The target is an ArsR family transcriptional regulator from Pantoea: MTTFANNSRLLAQCLRILGHPDRLHIAFTLSQHPATVAELEATTRIAQPYLSQHLASLRKAQLLVATRTARSVTYRLSSGLPENLISALLLADQ

The starting nanobody, numbered sequentially along its chain, is: QVQLVETGGGLVQPGGSLRLSCTASGFTSDYYARTWYRQAPGKQRELVAVIFVSSGNTNYTDSVRGRFTISRDNTKNMVYLQMNSLKPEDTAVYYCNVYRSESWGQGTQVTVSS

This is the structural model for those sequences.
């Protein structure tokens, strides 16, 4: 009961936030490896301030985690449901 | 520069098993997703299995779910694909991959025939 109901609610939230081409591109990129903002800008070609706005939305939705390393911030895909969702999308799109 | 070497392929009968190995050299990283792809003659390369190294989460294409198992030895930077209950439609060249998916090894041939 609880696992199914929690997954449906969280999945709907994740899908709502990922329902943007740029945020989906960021999530796919982070499923490959952690990245800094500079690396994400180079890979996705999403310019500021939009990249930072998308990262904030994704972080608020707990789809990604930020970790401070020295003088930079590195983002990665959150474990659990976000990884499961992104891998399911990759597998379905083939 | 990352170099990927796939081993463990071969000729087996339907219902047989094989274990593929992927060795990576040129760097180590515990943060990359690791994958196995396969390509049958005349077909597009398809994603077969993925493992997220930080969480250990895995996923599989439907045609292999329950038969194939991807795993990783983080201490050796190695990835494996255990293939059980093999079918003729599993015949393909199998490739492992890591971050930046544009670099590929030679692959390892798996042939399942009666």
């Amino acid at each position: 009961m609880t696992t199914f109901a929690n997954n449906s609610r969280l999945l709907a939230q994740c899908l709502r936030i990922l329902g943007h081409p740029d945020r989906l591109h960021i999530a796919f990129t982070l499923s490959q490896h952690p990245a800094t903002v500079a690396e994400l800008e180079a890979t996705t070609r999403i310019a500021q301030p939009y990249l930072s706005q998308h990262l904030a939305s994704l972080r608020k939705a707990q789809l990604l985690v930020a970790t401070r390393t020295a003088r930079s911030v590195t983002y990665r895909l959150s474990s659990g449901l976000p990884e499961n969702l992104i891998s399911a999308l990759l597998l379905a799109d083939q | 520069q990352v170099q990927l070497v796939e081993t463990g392929g071969g000729l087996v009968q339907p219902g047989g098993s094989l274990r593929l190995s992927c060795t990576a050299s040129g760097f180590t990283s515990d943060y990359y997703a690791r994958t196995w792809y396969r390509q049958a003659p005349g077909k597009q390369r398809e994603l077969v299995a993925v493992i997220f190294v930080s969480s250990g989460n895995t996923n599989y294409t439907d045609s292999v779910r329950g038969r194939f198992t991807i795993s990783r030895d983080n201490t050796k930077n190695m990835v494996y694909l255990q293939m059980n209950s093999l079918k003729p439609e599993d015949t393909a060249v199998y490739y492992c991959n890591v971050y930046r998916s544009e670099s590929w090894g030679q692959g390892t041939q798996v042939t399942v025939s009666s």

Every structure and every effect on binding described here is computed, not measured.

We begin with Y31->E + F52->N + S55->N + Y99->G, which is predicted to be strongly deleterious. In the starting design, our reference, binder Y31 rests on target P34, Y99 on target H33, and F52 on the helix bearing target E83 and S87, while S55 hydrogen-bonds to E83. The variant has no reliable placement. Losing so much aromatic surface is a plausible cause, though no single swap can be blamed.

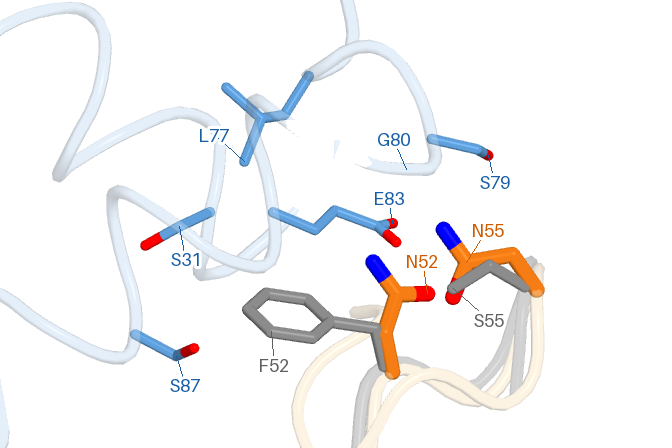
F52->N and S55->N, overlaid on the earlier pose near target E83 and S87, with old side chains gray, new ones orange and target residues blue. Dashes in these pictures mark polar contacts in a single prediction; the discussion ignores those that don't recur across predictions.

A33->F + F52->Y + Y99->N is expected to hurt. It puts a large ring where binder A33 only grazes target S31 and Q32, adds a hydroxyl at 52, and removes the ring beside target H33. The resulting pose is too uncertain to tell which matters.

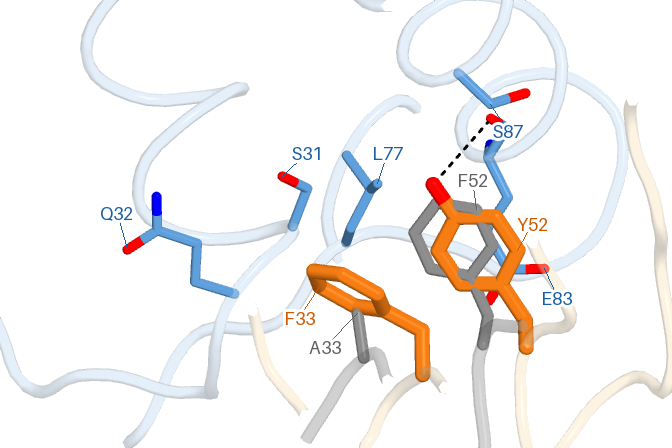
F52->Y and A33->F with target S31, Q32, E83 and S87.

With A33->N + F52->T + N59->I, computed binding goes down sharply. Binder N59 lies against target S87 and L91 and hydrogen-bonds to S87, which isoleucine's side chain cannot do. The ring at 52 is gone as well, and again no dependable pose emerges.

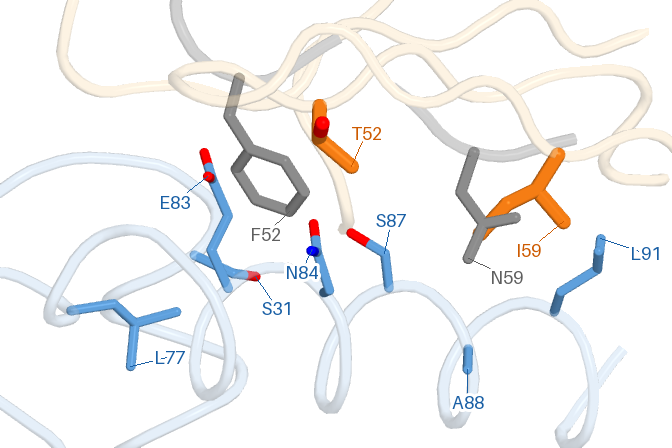
N59->I and F52->T with target E83, S87 and L91.

D30->N + S54->R + Y99->K is predicted to strengthen binding. Binder position 30 makes no lasting contact either way. R54 reaches target R76, which the serine did not; despite their like charges, arginines can stack their flat ends. K99 lies against target Q32 instead of H33. Binder Y32 also meets Q32, and binder A33 gains a backbone hydrogen bond to target S31. The credit cannot be divided, and all three swaps enter the new reference.

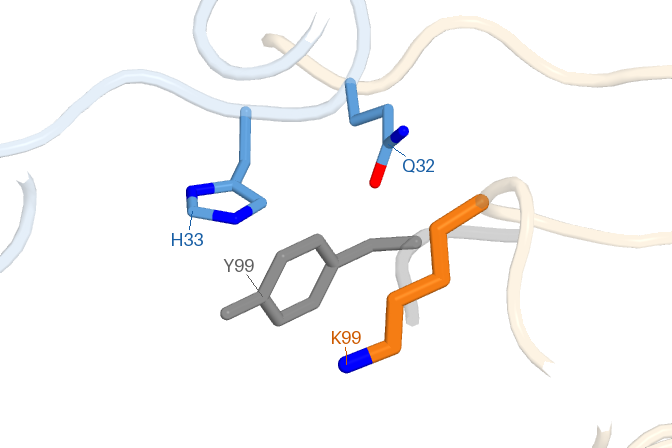
Y99->K with target Q32 and H33.

F52->L is predicted to weaken binding severely. With only the phenylalanine against target E83 and S87 replaced, the nanobody can no longer be placed with confidence. Leucine is hydrophobic too, so this stretch of helix probably needs the broad, flat ring.

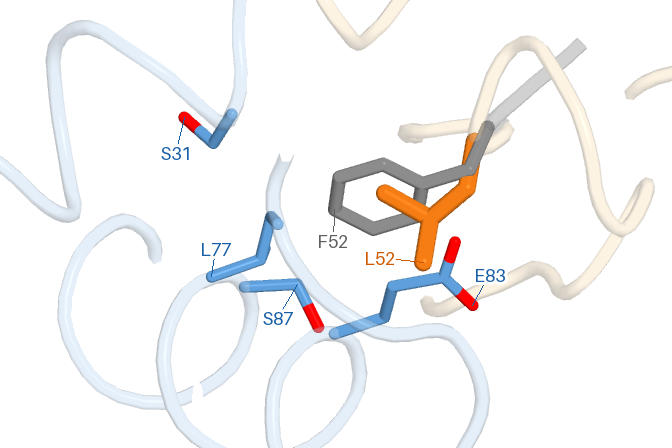
F52->L, overlaid on the earlier pose, with target S31, L77, E83 and S87.

For S29->D + A33->R + F52->I + S55->Y, predicted binding is greatly reduced. Charges appear in the binder near target P34 and S31, a bulky ring replaces the serine bonded to target E83, and F52 is lost. There is no trustworthy pose to inspect, but losing F52 could be enough.

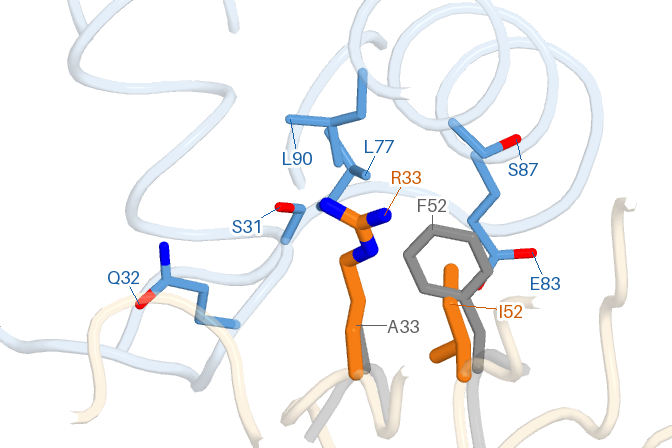
A33->R and F52->I, overlaid on the earlier pose, with target S31, Q32, E83 and S87.

Y31->P is predicted to be deleterious. The binder's tyrosine covers target P34 and R76, whereas proline only brushes target Q32. Binder A33 loses its backbone bond to target S31, and binder Y32 forms one to Q32. Proline restricts the backbone, so a reshaped CDR1 may matter as much as the missing ring.

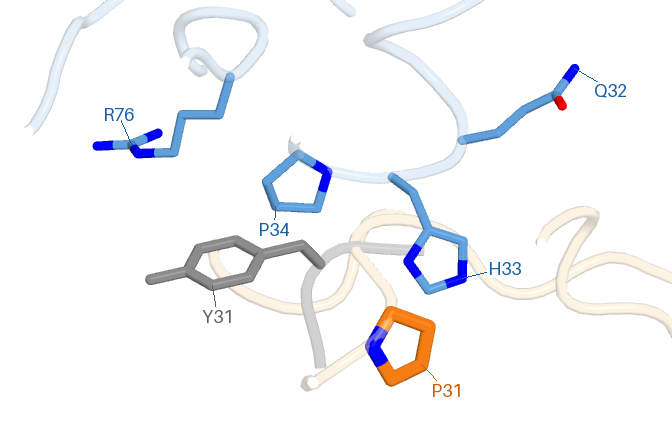
Y31->P with target Q32, P34 and R76.

A33->H + N57->S + K99->Y is expected to hurt badly. The binder's new histidine hydrogen-bonds to the backbone of target S31, and Y99 touches target F28, Q32 and L90. However, S57 keeps only the bond to target N84, dropping the one N57 makes to E83, and binder Y31 and R54 both leave target R76. The new contacts apparently fail to repay these losses.

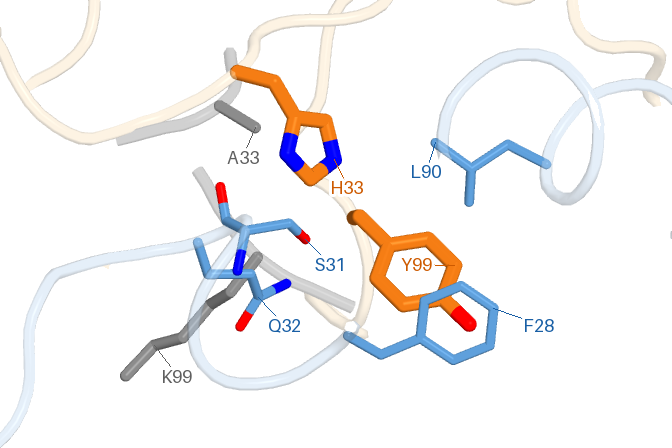
K99->Y and A33->H with target F28, S31, Q32 and L90.

A33->L is predicted to be beneficial. The binder's alanine holds target S31 through the backbone; leucine gives that up and lays its side chain against target Q32. CDR1 resettles, with binder Y31 moving to target H33, and binder Y32 touching target R76 and bonding to the backbone of Q32. Leucine probably fills room that alanine leaves empty. This variant becomes the reference.

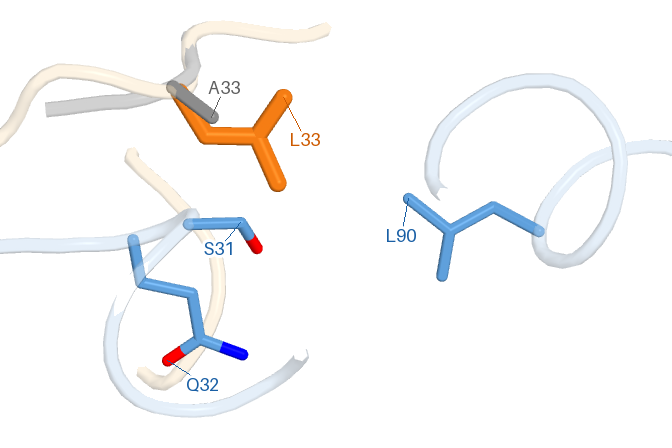
A33->L with target S31, Q32 and L90.

Computed binding goes down with N30->M + Y31->Q + R54->K + N59->A. Little changes at binder position 30, but Q31 hardly reaches target H33, and K54 keeps the positive charge without the contact to target R76. A59 cannot make the hydrogen bond to target S87, and binder F52 also slips off that residue. Any of these losses could contribute.

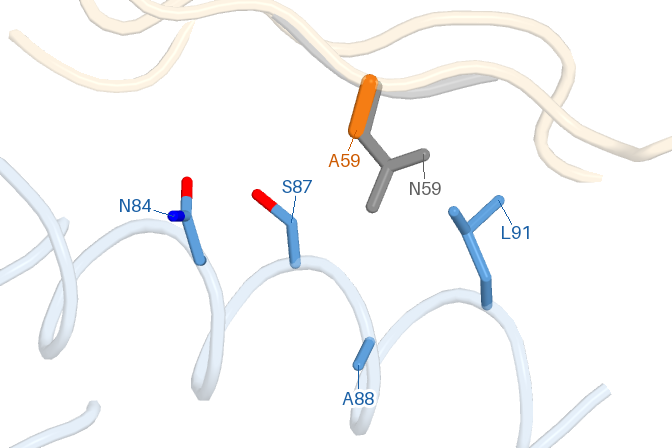
N59->A with target N84, S87 and L91.

E102->S leaves predicted binding essentially unchanged. Neither side chain at this CDR3 position stays in touch with the target, so removing the charge seems to matter little. We keep the reference.

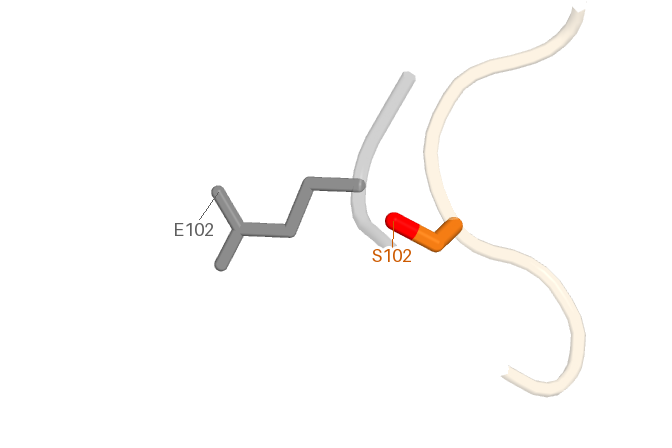
E102->S, with no target residue near enough to draw.

R100->Y is predicted to be roughly neutral. Binder R100 only skims target Q32, while Y100 makes a backbone hydrogen bond to it and leans on target H33. Binder Y31 loses its own contact with H33, so gain and loss may cancel. The swap is not kept.

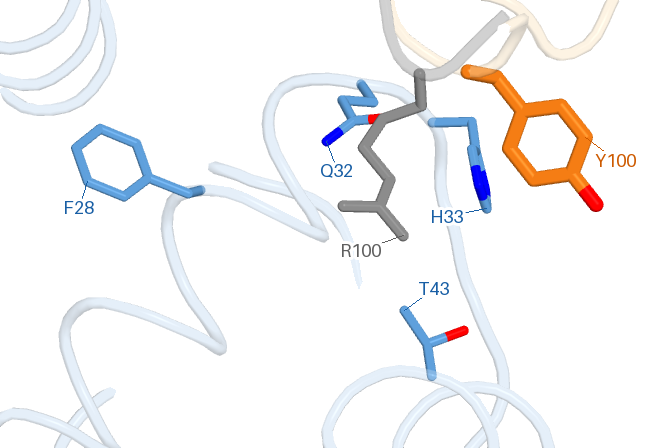
R100->Y with target F28, Q32 and H33.

With Y31->D + V53->S + R100->H + E102->S, predicted binding is improved. Binder D31 sits on target P34, where Y31 had been on target H33. H100 both rests on target Q32 and makes a backbone hydrogen bond to it. Binder L33 takes over from Y32 in bonding to the Q32 backbone, and binder Y32 and K99 now meet H33. Positions 53 and 102 stay clear of the target. A closer fit around Q32 and H33 is a reasonable explanation, though no swap can claim it alone. All four go into the new reference.

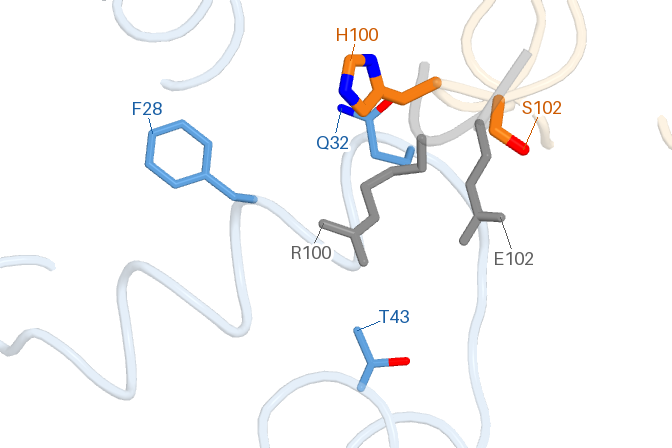
R100->H and E102->S with target F28, Q32 and T43.

N59->H is predicted to weaken binding greatly. Histidine still makes a hydrogen bond, but to target N84 instead of S87, and it gives up target L91. Binder F52 comes off S87, and binder N57 no longer lies against target E83. Asparagine's size and geometry seem to keep CDR2 seated along this helix.

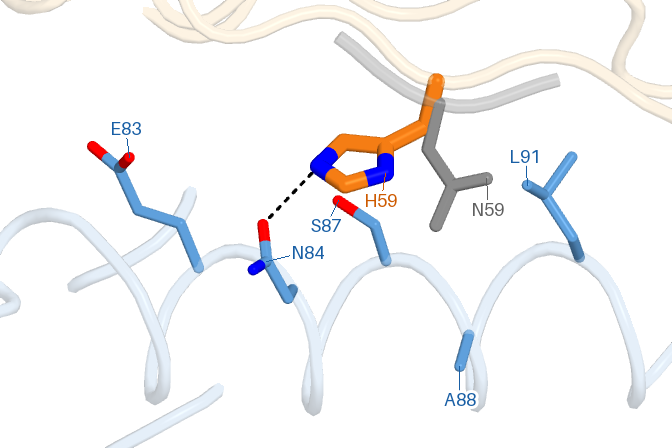
N59->H with target N84, S87 and L91.

D31->Y + L33->A + K99->Y + H100->R sends computed binding far down. These swaps restore starting residues. Binder Y31 regains target R76 and Y99 reaches target Q32 and L90, but A33 shifts its backbone bond from Q32 to target S31, and R100 lets go of Q32 almost entirely. This fits the earlier preference for leucine at 33, although the other swaps may share the blame.

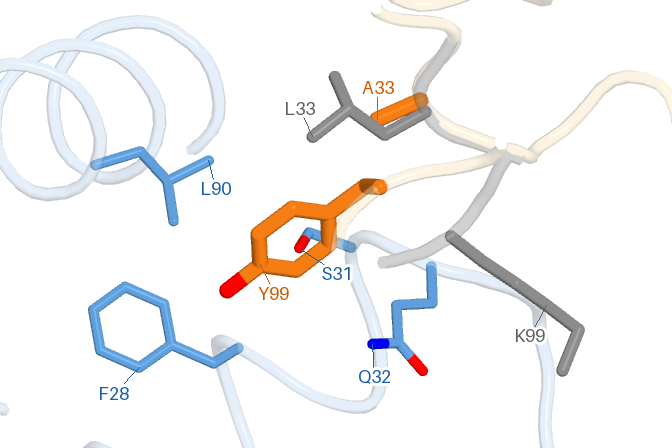
K99->Y and L33->A with target S31, Q32 and L90, the old binder overlaid on the new pose.

L33->V is expected to hurt. Valine keeps both the backbone bond and the side-chain contact with target Q32, yet binder H100 loses its hydrogen bond to that residue. Shorter and branched nearer the backbone, valine may support the neighbouring CDR3 less well.

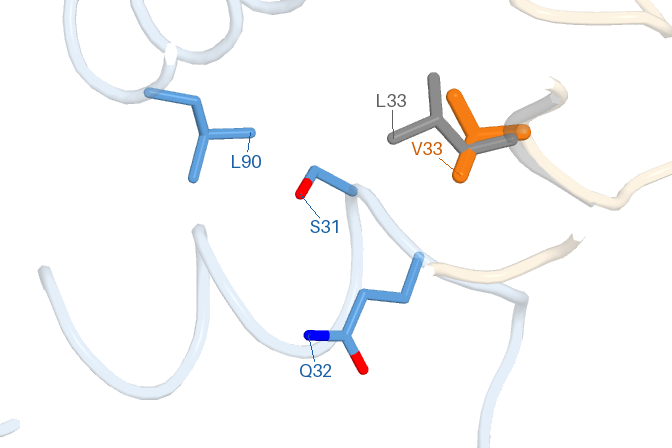
L33->V with target S31, Q32 and L90.

R54->D is predicted to be highly deleterious. Charge alone would suggest the opposite, since an acid replaces the binder arginine beside target R76. But aspartate is short and scarcely reaches R76, and binder L33 loses its backbone bond to target Q32. Arginine's reach and flat end probably outweigh the repulsion, consistent with lysine also losing this contact.

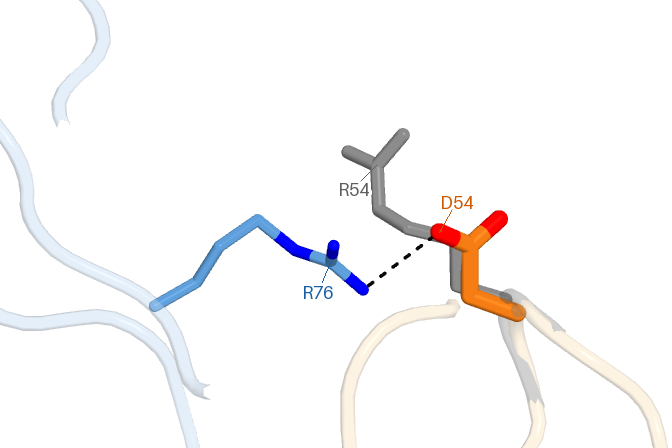
R54->D with target R76.

Predicted binding is much reduced by L33->S + F52->H + N59->Y. The binder loses the leucine against target Q32, the asparagine bonded to target S87, and the phenylalanine that in the reference spans target S31, L77, E83 and S87. No credible pose remains, which is unsurprising when each position has proved sensitive on its own.

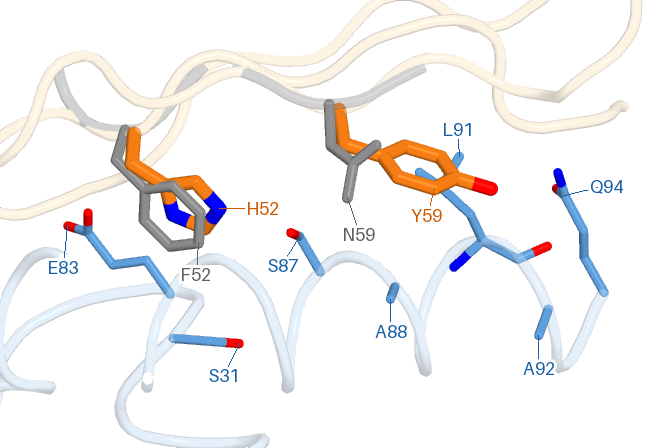
N59->Y and F52->H, overlaid on the earlier pose, with target E83, S87 and L91.

D31->E + F52->M + N59->H + K99->M is expected to hurt a great deal. It lengthens the acid on target P34 and removes the charge beside target Q32 and H33. It also drops the binder's ring at 52 and repeats the costly histidine at 59, which are the likeliest causes, though the placement is too doubtful to confirm that.

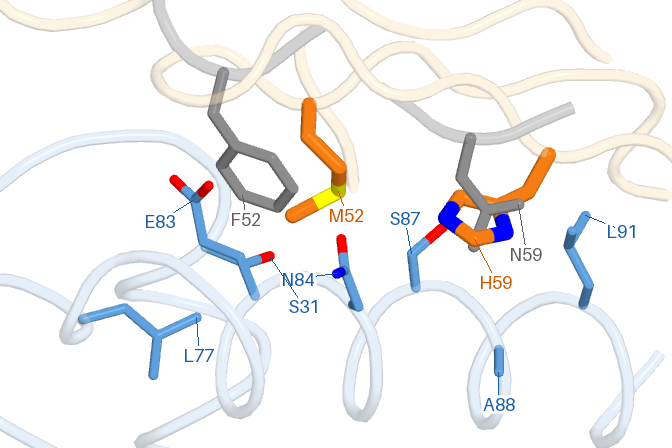
N59->H and F52->M with target L77, E83, N84 and S87.

The best design overall carries D30->N + Y31->D + A33->L + V53->S + S54->R + Y99->K + R100->H + E102->S. It has a confidently modelled interface and far better predicted binding than the start.

Its sequence is: QVQLVETGGGLVQPGGSLRLSCTASGFTSNDYLRTWYRQAPGKQRELVAVIFSRSGNTNYTDSVRGRFTISRDNTKNMVYLQMNSLKPEDTAVYYCNVKHSSSWGQGTQVTVSS

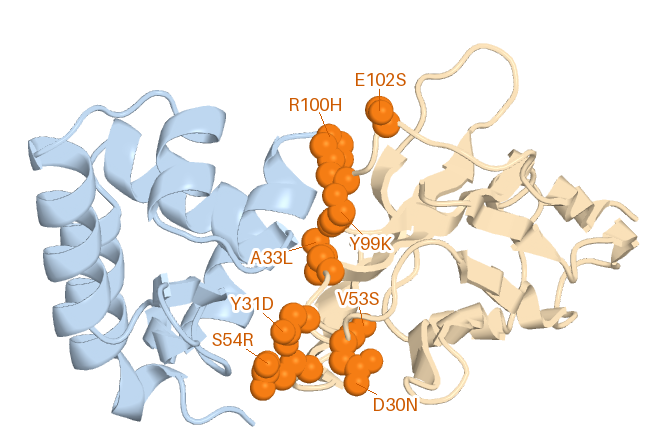
The final complex, with the target pale blue, the binder pale orange and the side chains that differ from the start as orange spheres.

So what does this target want? Along its helix from E83 to L91, the predictions favor binder F52 for its flat, nonpolar ring, with the small polar S55, N57 and N59 hydrogen-bonding to target E83, N84 and S87. Framework L47 lies against target L90 and L91, though it is never varied.

Around target Q32, H33 and P34, they favor leucine at binder position 33 over alanine or valine, next to binder Y32. Binder D31, K99 and H100 complete this patch, and a long arginine at 54 reaches target R76; these four are supported as parts of combinations, with R54 also tested alone. Binder position 102 appears to matter little.

The predictions argue against replacing F52, since every variant that does so loses a reliable pose, and against proline at 31, aspartate at 54 and histidine at 59. Throughout, they favor side chains that fit without displacing their neighbours, because a new contact or an opposite charge does not by itself improve computed binding.